The target was the arsenate reductase ArsC, from the Bacteroidota/Chlorobiota group.

Target sequence: MKILFVCTGNSCRSQTAEGLLKTLKPGFEVFSAGVKPEKEISKYAVKVLKNIDIDISEQYPKDIEIFKNKKFDYIITFSQSAKNKTKEYNLKSKKKLHFEIDDPFGATGTEYEILKKYERMRDDILKILNRLYEPDNRR

Starting minibinder: MELSEESKEFLRVLAEILGKIAALIAYLESGNATEEERKHAIRLIKVYSELFVSELRDFLASQ

Structure prediction before any mutation:
Amino acid sequence: MKILFVCTGNSCRSQTAEGLLKTLKPGFEVFSAGVKPEKEISKYAVKVLKNIDIDISEQYPKDIEIFKNKKFDYIITFSQSAKNKTKEYNLKSKKKLHFEIDDPFGATGTEYEILKKYERMRDDILKILNRLYEPDNRR
Amino acid sequence: MELSEESKEFLRVLAEILGKIAALIAYLESGNATEEERKHAIRLIKVYSELFVSELRDFLASQ
């Protein structure tokens, strides 16, 4: 199964989803991309996944454009800009799903408060992934 | 006492996650795992435990 996750920056949400799904389903081909990719993966995303024994530190932001000629089983978008760009590029997949997830990028507060927002993002994505791969949830 | 359909769905999801954790623990106890399989099973237990707590929190907030 070949899956593409897309968000705006590809530093937080879609990277988190890539790491989680690769762990949950090691036989899947899992990719992520951004509409306007950041320069590097978020250190806070790396930290909150490391807290559950998942290392995404070697993952990196990629422009959705590099996937224009690839075909997927699923394309999953986490931001409106990602949904719009997926449609604009007419990306090919058997199924397209959209789940709006608040971007924790630019969160303010203490480091602890920022990490809690990234933890919430991670957990929300984990819930989505678990519910997608149960037979009763496919509809 | 009668549970709402929303509450039944939360409880079904929670029970499913617990079943996955229990199966992983039984797998580890069996002694059949390679070192790599054992490390992966432990990682999955940690992931599903975090998922369970997150889903439980949502359920409790809905009560």
């Amino acid at each position: 199964m070949k899956i593409l996750f897309v968000c705006t920056g590809n530093s937080c949400r879609s990277q988190t989803a890539e790491g989680l799904l690769k762990t949950l389903k090691p036989g899947f081909e899992v990719f992520s991309a951004g509409v306007k990719p950041e320069k590097e993966i978020s250190k806070y995303a790396v930290k909150v996944l490391k807290n559950i024994d998942i290392d995404i530190s070697e993952q990196y932001p990629k422009d959705i454009e590099i996937f224009k000629n690839k075909k997927f089983d699923y394309i999953i978008t986490f931001s409106q800009s990602a949904k719009n760009k997926t449609k604009e590029y007419n990306l090919k997949s058997k199924k397209k799903l959209h789940f709006e997830i608040d971007d924790p990028f630019g969160a303010t507060g203490t480091e602890y408060e920022i990490l809690k927002k990234y933890e919430r993002m991670r957990d929300d994505i984990l819930k989505i992934l678990n519910r997608l791969y149960e037979p009763d949830n496919r509809r | 006492m009668e549970l709402s359909e929303e509450s039944k769905e939360f409880l079904r999801v929670l029970a499913e996650i617990l079943g996955k954790i229990a199966a992983l623990i039984a797998y580890l106890e069996s002694g059949n795992a390679t070192e790599e399989e054992r490390k992966h099973a432990i990682r999955l237990i940690k992931v599903y435990s975090e998922l369970f707590v997150s889903e439980l929190r949502d359920f409790l907030a809905s009560q």

Every structure and outcome you'll meet here was computed, and none was measured at the bench.

## Step 1: V13A/D58P

We began with a substitution in each binder helix. V13, in the first, only grazed target N130 and R131, while D58, in the second, formed a salt bridge with target K127.

The modelled interaction got much weaker, and the starting design remained the parent. The variant had no reliable placement on the target. Proline was the natural suspect, since it removed the charge and tends to break helices, but the alanine may have contributed.

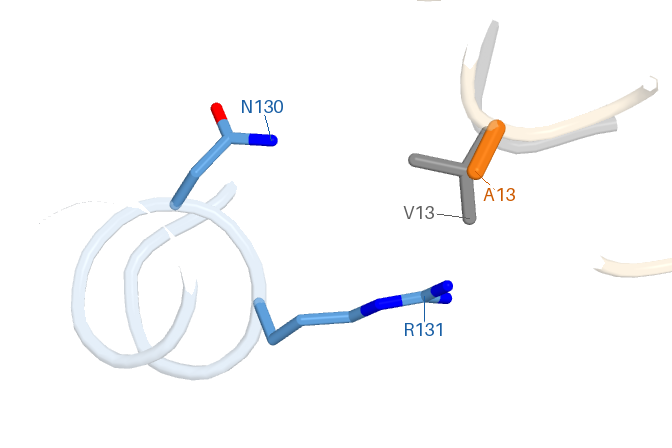
V13A near target N130 and R131, with the old side chain gray, the new one orange and target residues blue. Only one of the repeated predictions is pictured each time, with dashes for its possible hydrogen bonds; the text counts only contacts that most of the models share.

## Step 2: E16K/V47L/E50Y

On the first helix, E16 sat near the like charge of target E134. On the second, V47 rested against target I54 and L126, and E50 touched target I52 and paired with R122, close to the acidic D123.

This variant was predicted to bind worse and was dropped. K16 did gain a salt bridge to target E134, but L47 traded target I54 for L24, and Y50 kept only target I52. The changes on the second helix plausibly outweighed the new charge pair.

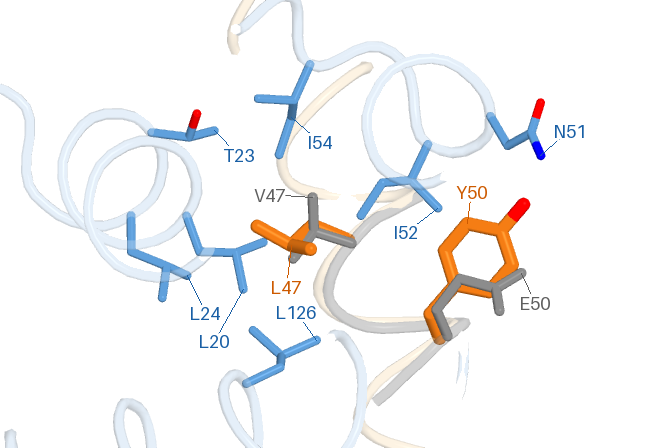
V47L/E50Y among target residues including L24, I52, I54 and L126.

## Step 3: E16Q/S54A

Here E16, the acid beside target E134, became a neutral amide. S54, on the second helix, had touched target D123 and hydrogen-bonded to K127.

The pair came out ahead in the prediction and became the parent. Q16 hydrogen-bonded to target N130 and lay against E134, A54 kept the contact with target D123, and binder K46 now reached target D53. Relief of charge repulsion may have helped, as may alanine's preference for helices, but we couldn't separate the two.

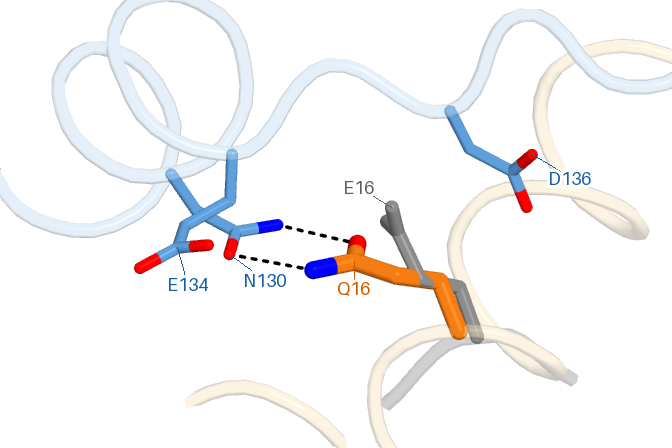
E16Q beside target N130, E134 and D136.

## Step 4: L44R/Y48M

These positions lay a turn apart on the second helix. L44 leaned on target T23 and L24, and Y48 met that same leucine.

The variant underperformed badly in silico, so the parent stayed. No trustworthy complex emerged to inspect. Pressing a charged arginine against a largely nonpolar patch could have been costly, and so could losing the aromatic ring.

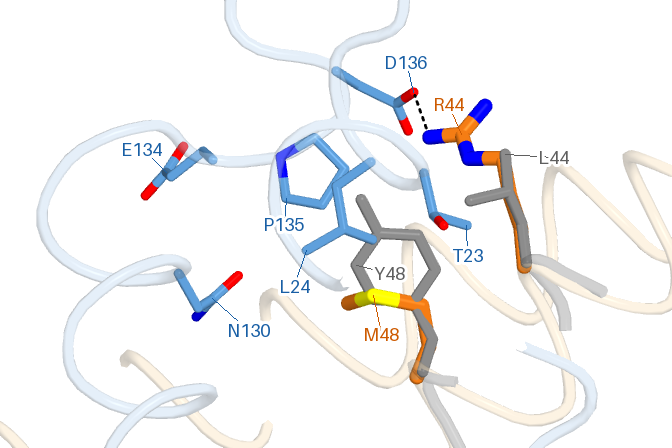
L44R/Y48M with target residues including T23, L24 and N130.

## Step 5: Q16R/L51F

Q16 had its hydrogen bond to target N130 and its contact with E134. L51, on the second helix, nestled among target L126, K127 and N130.

Predicted binding fell sharply, and neither substitution was kept. The binder found no dependable position. Perhaps phenylalanine was too bulky for the leucine's space, although the arginine remained a possible cause.

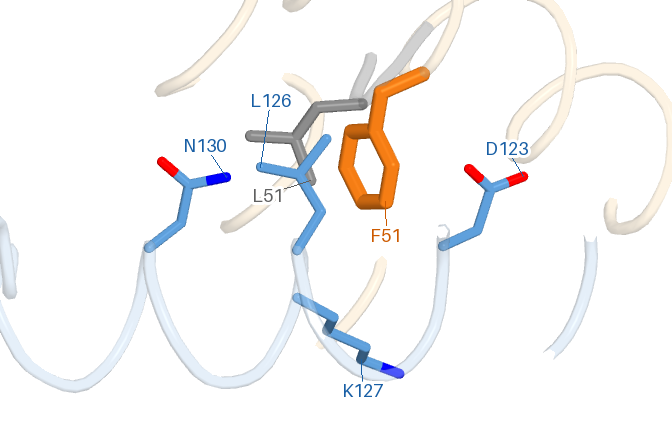
L51F amid target D123, L126, K127 and N130.

## Step 6: V13I

Now we had a single substitution, adding one carbon to a valine that just brushed target N130 and R131.

The prediction was essentially unchanged, and the parent kept its valine. I13 did settle against target R131, but that extra contact apparently counted for little.

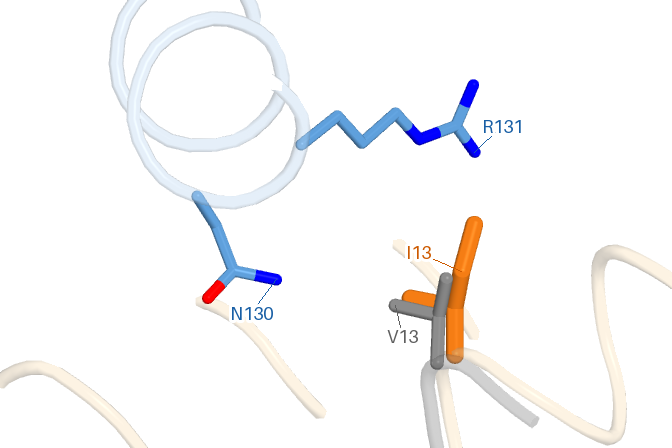
V13I next to target N130 and R131.

## Step 7: F10Y/V13A/R43Y

On the first helix, F10 and V13 both skimmed target R131, and V13 also N130. R43, on the second, lay along target T23, D53 and I54 and hydrogen-bonded to the D53 backbone.

This combination came out far behind in the prediction and was discarded. With no credible bound structure, we could only infer a cause. R43 had the most contacts to lose, though V13A had also been part of the setback in step 1.

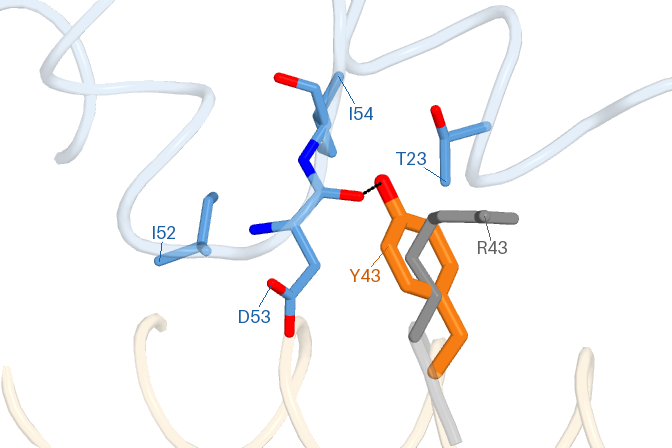
R43Y by target T23, I52, D53 and I54.

## Step 8: F10M/R43Y

Tyrosine again replaced the arginine that held the backbone of target D53. This time V13 stayed, and F10, at the fringe of target R131, became methionine.

The design was predicted to bind far more weakly, leaving the parent in place. Its placement was again uncertain. The shared R43Y looked more suspicious now, but both variants also altered F10, which might have supported the binder's own fold.

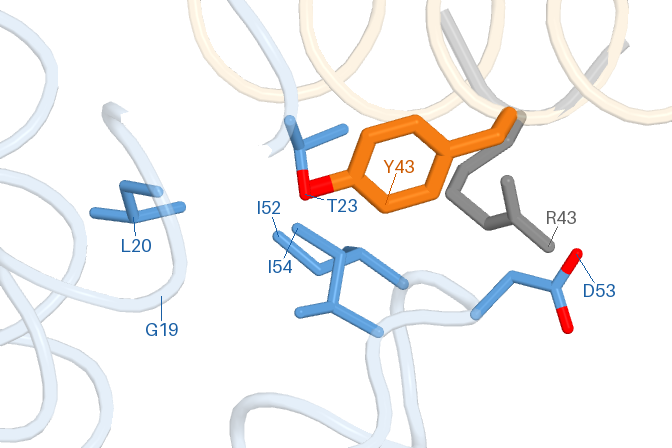
R43Y laid onto the parent's pose, near target T23, I52, D53 and I54.

## Step 9: K20I/V47I

K20, on the first helix, made a salt bridge with target E134, and V47 sat against target I54 and L126.

With isoleucine at both, the modelled interaction became far weaker, and the variant was set aside. No convincing complex was predicted. The lost charge could have mattered, but recall that step 2 also enlarged V47 and fell behind. Space there may have been tight.

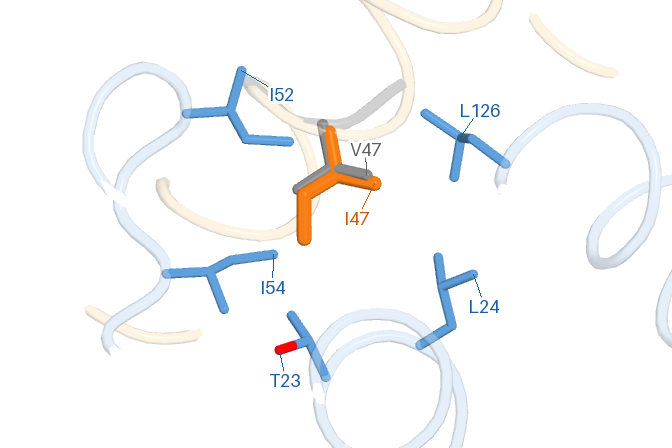
V47I superimposed on the parent's pose, with target T23, L24, I52, I54 and L126.

## Step 10: K46H

K46, on the second helix, touched target D53 and formed a salt bridge with it.

Histidine underperformed in silico, so lysine stayed. H46 contacted target I52 and hydrogen-bonded to D53, but the salt bridge was gone. A shorter, mostly neutral side chain was probably a poorer partner for that acidic loop residue.

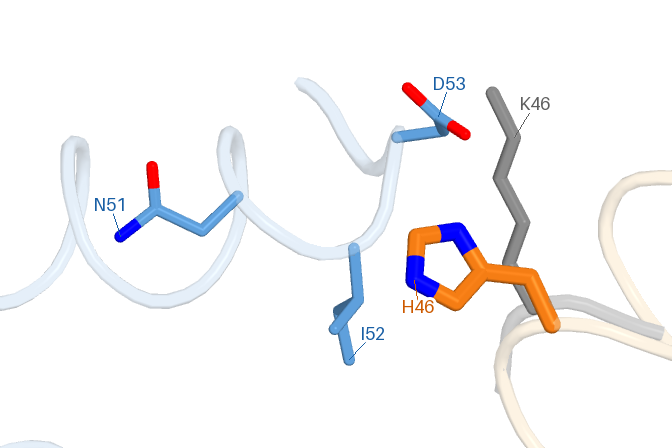
K46H alongside target N51, I52 and D53.

## Step 11: E50Q

E50 faced mixed charges, pairing with target R122 while lying close to target D123. Glutamine kept roughly its shape and removed its charge.

This design was predicted to bind more tightly and took over as parent. Q50 fitted against target I52, R122, D123 and L126, and hydrogen-bonded to D123. Binder R43 and R57 also gained salt bridges, to target D53 and D123 respectively. Turning a repulsion into a hydrogen bond seemed to be worth more than the salt bridge given up.

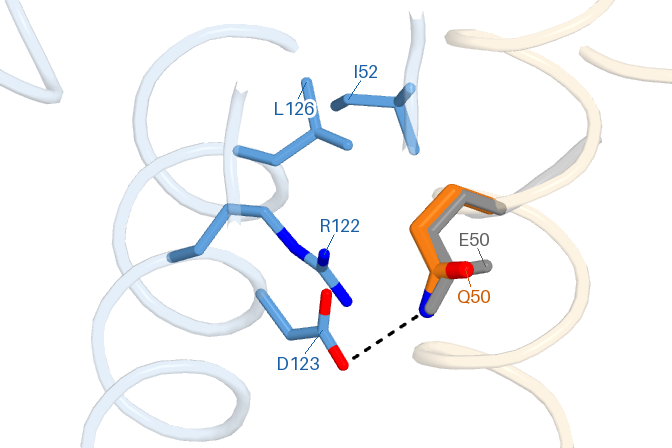
E50Q among target I52, R122, D123 and L126.

## Step 12: E9R/L44P/R57E

E9, on the first helix, scarcely reached target R131. On the second, L44 covered target T23 and L24, and R57 paired with target D123 near the positive R120.

The prediction put this variant far behind the parent, which stood. R9 landed near the like charge of target R139, P44 only grazed target T23, and E57 had no lasting contact. Binder H40 and R43 also slipped off target T23, and Q16 lost its bond to target N130. Such widespread loosening could have reflected a proline-distorted helix, compounded by the charge reversals.

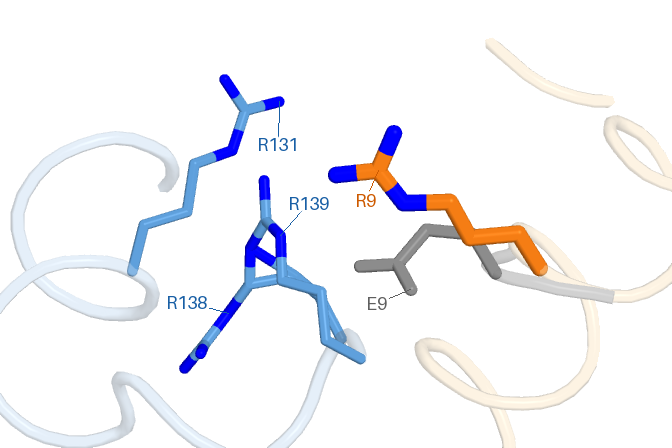
E9R with target R131, R138 and R139.

## Step 13: K46L/Q50I/L51M

Along the second helix, K46 paired with target D53, Q50 hydrogen-bonded to target D123, and L51 lay among target L126, K127 and N130.

The modelled interaction got weaker, and we moved on without these substitutions. L46 and I50 both touched target I52, but their polar bonds were gone. M51 exchanged target K127 for L24, and binder V47 lost its hold on target I54 and L126. The added hydrophobic surface apparently didn't repay the lost bonds and shifted packing.

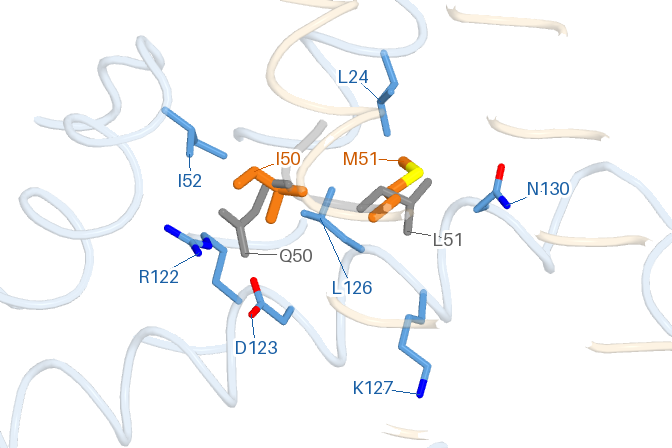
Q50I/L51M with target residues including L24, I52, D123, L126 and K127.

## Step 14: K46Y/Q50E/R57W

Aromatic rings replaced K46 and R57, the salt-bridge partners of target D53 and D123. Q50, also bonded to target D123, returned to glutamate.

Binding was predicted to be much worse, and the parent was retained. Y46 made only glancing contact with target I52 and D53, and W57 found no stable partner. E50 regained its bridge to target R122, along with the repulsion from D123. Undoing step 11 likely explained part of the drop, and the missing positive charges may have added to it.

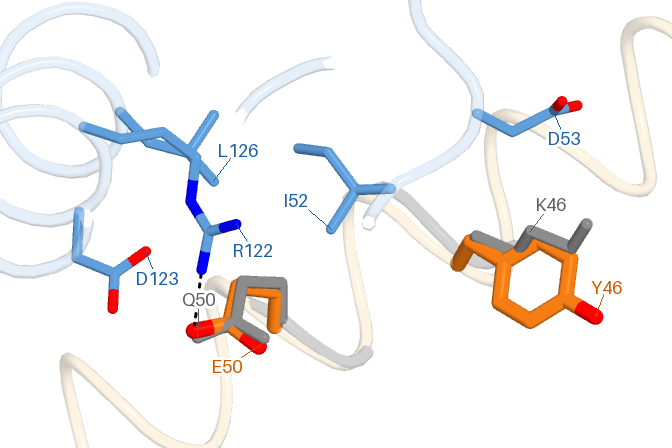
K46Y/Q50E near target I52, D53, R122, D123 and L126.

## Step 15: V13I/K20Q/L24N

All three substitutions were on the first helix. V13 lightly touched target N130, R131 and N137, K20 paired with target E134, and the binder's own L24 had no consistent target contact.

The trio outperformed the parent in silico and was carried forward. I13 met target R131, and both Q20 and Q16 rested on target P135, while N24 stayed off the interface. Meanwhile, binder L44 lost target L24, and K46 lost its salt bridge to target D53. A closer fit to the P135 loop was one plausible reason for the gain. V13I alone had made no clear difference, and neither of the others was tried singly.

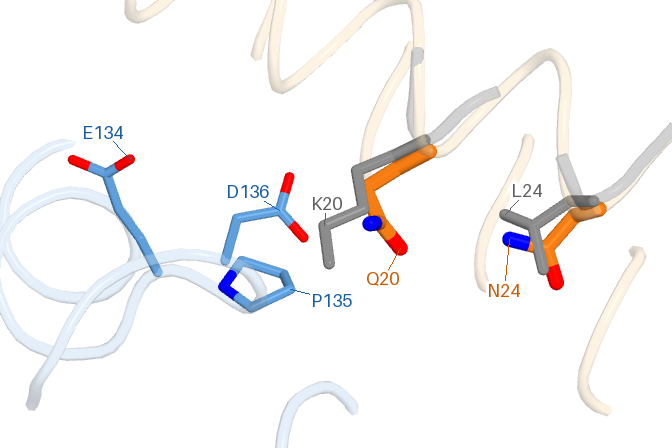
Binder substitutions K20Q/L24N, with target E134, P135 and D136.

## Step 16: E35K/L56E

Both of these second-helix residues lacked any sustained contact with the target.

The variant came out about level in the prediction and wasn't adopted. Neither new side chain engaged the target. Binder I13 lost target R131, and Q16 and Q20 lost target P135, which cautioned us against giving those contacts much credit for step 15.

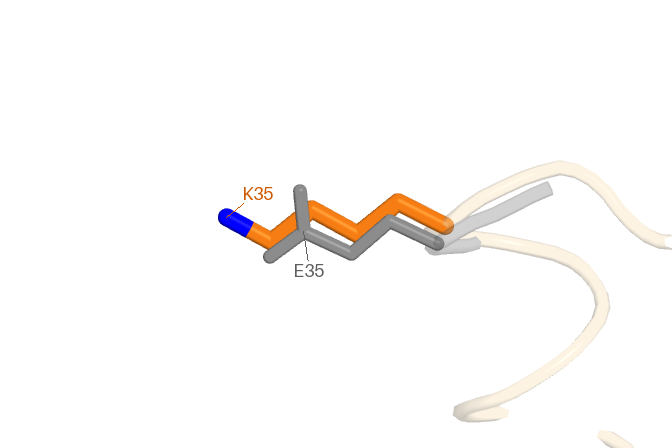
E35K, with no target residue near enough to be drawn.

## Step 17: D58I

D58, toward the end of the second helix, bridged target R120 and K127, with the acidic target D124 nearby.

Isoleucine made the modelled interaction much weaker, so aspartate stayed. I58 touched target K127 but could form no salt bridge. Binder A54 lost target K127 and R57 lost its bridge to target D123, although L44 and K46 recovered the contacts shed in step 15. The negative charge probably anchored this end of the helix, a reading that also fitted D58P.

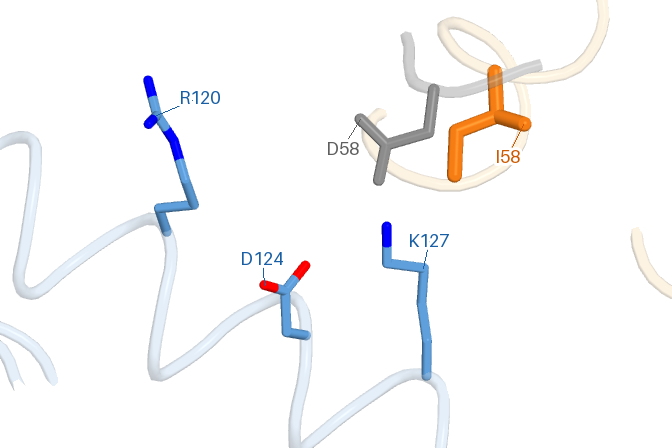
D58I beside target R120, D124 and K127.

## What the predictions favored

The best design was the one from step 15, carrying V13I/E16Q/K20Q/L24N/E50Q/S54A. It was predicted to bind far better than the start, with a confidently modelled interface.

Final sequence: MELSEESKEFLRILAQILGQIAANIAYLESGNATEEERKHAIRLIKVYSQLFVAELRDFLASQ

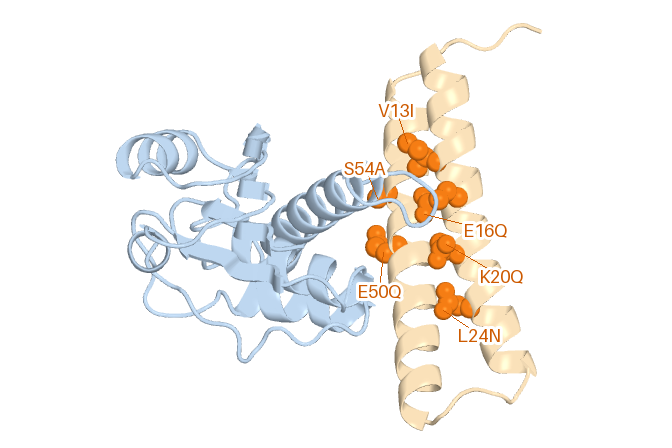
The whole final complex, with the target pale blue, the binder pale orange and side chains that differ from the start as orange spheres.

So what did this target want? The predictions favored a hydrophobic center on the binder's second helix, with L44, V47, Y48 and L51 covering target T23, L24, I54 and L126. Every variant that altered this center fell behind, though always with several substitutions at once.

Around it, they favored matched charges: binder R43 and K46 toward target D53, R57 toward target D123, and D58 toward target R120 and K127. Single substitutions supported lysine at 46 and, most strongly, aspartate at 58. Binder E55 and R12 also paired with target R131 and E134 respectively, but were never varied.

Two binder acids that faced target acids gave way to glutamine, with a clear predicted benefit at 50 and, in company with A54, at 16. Valine and isoleucine both suited position 13. The things to avoid, as far as these predictions went, were proline within the second helix, extra bulk at 47 or 51, and hydrophobic replacements for the polar side chains around the center.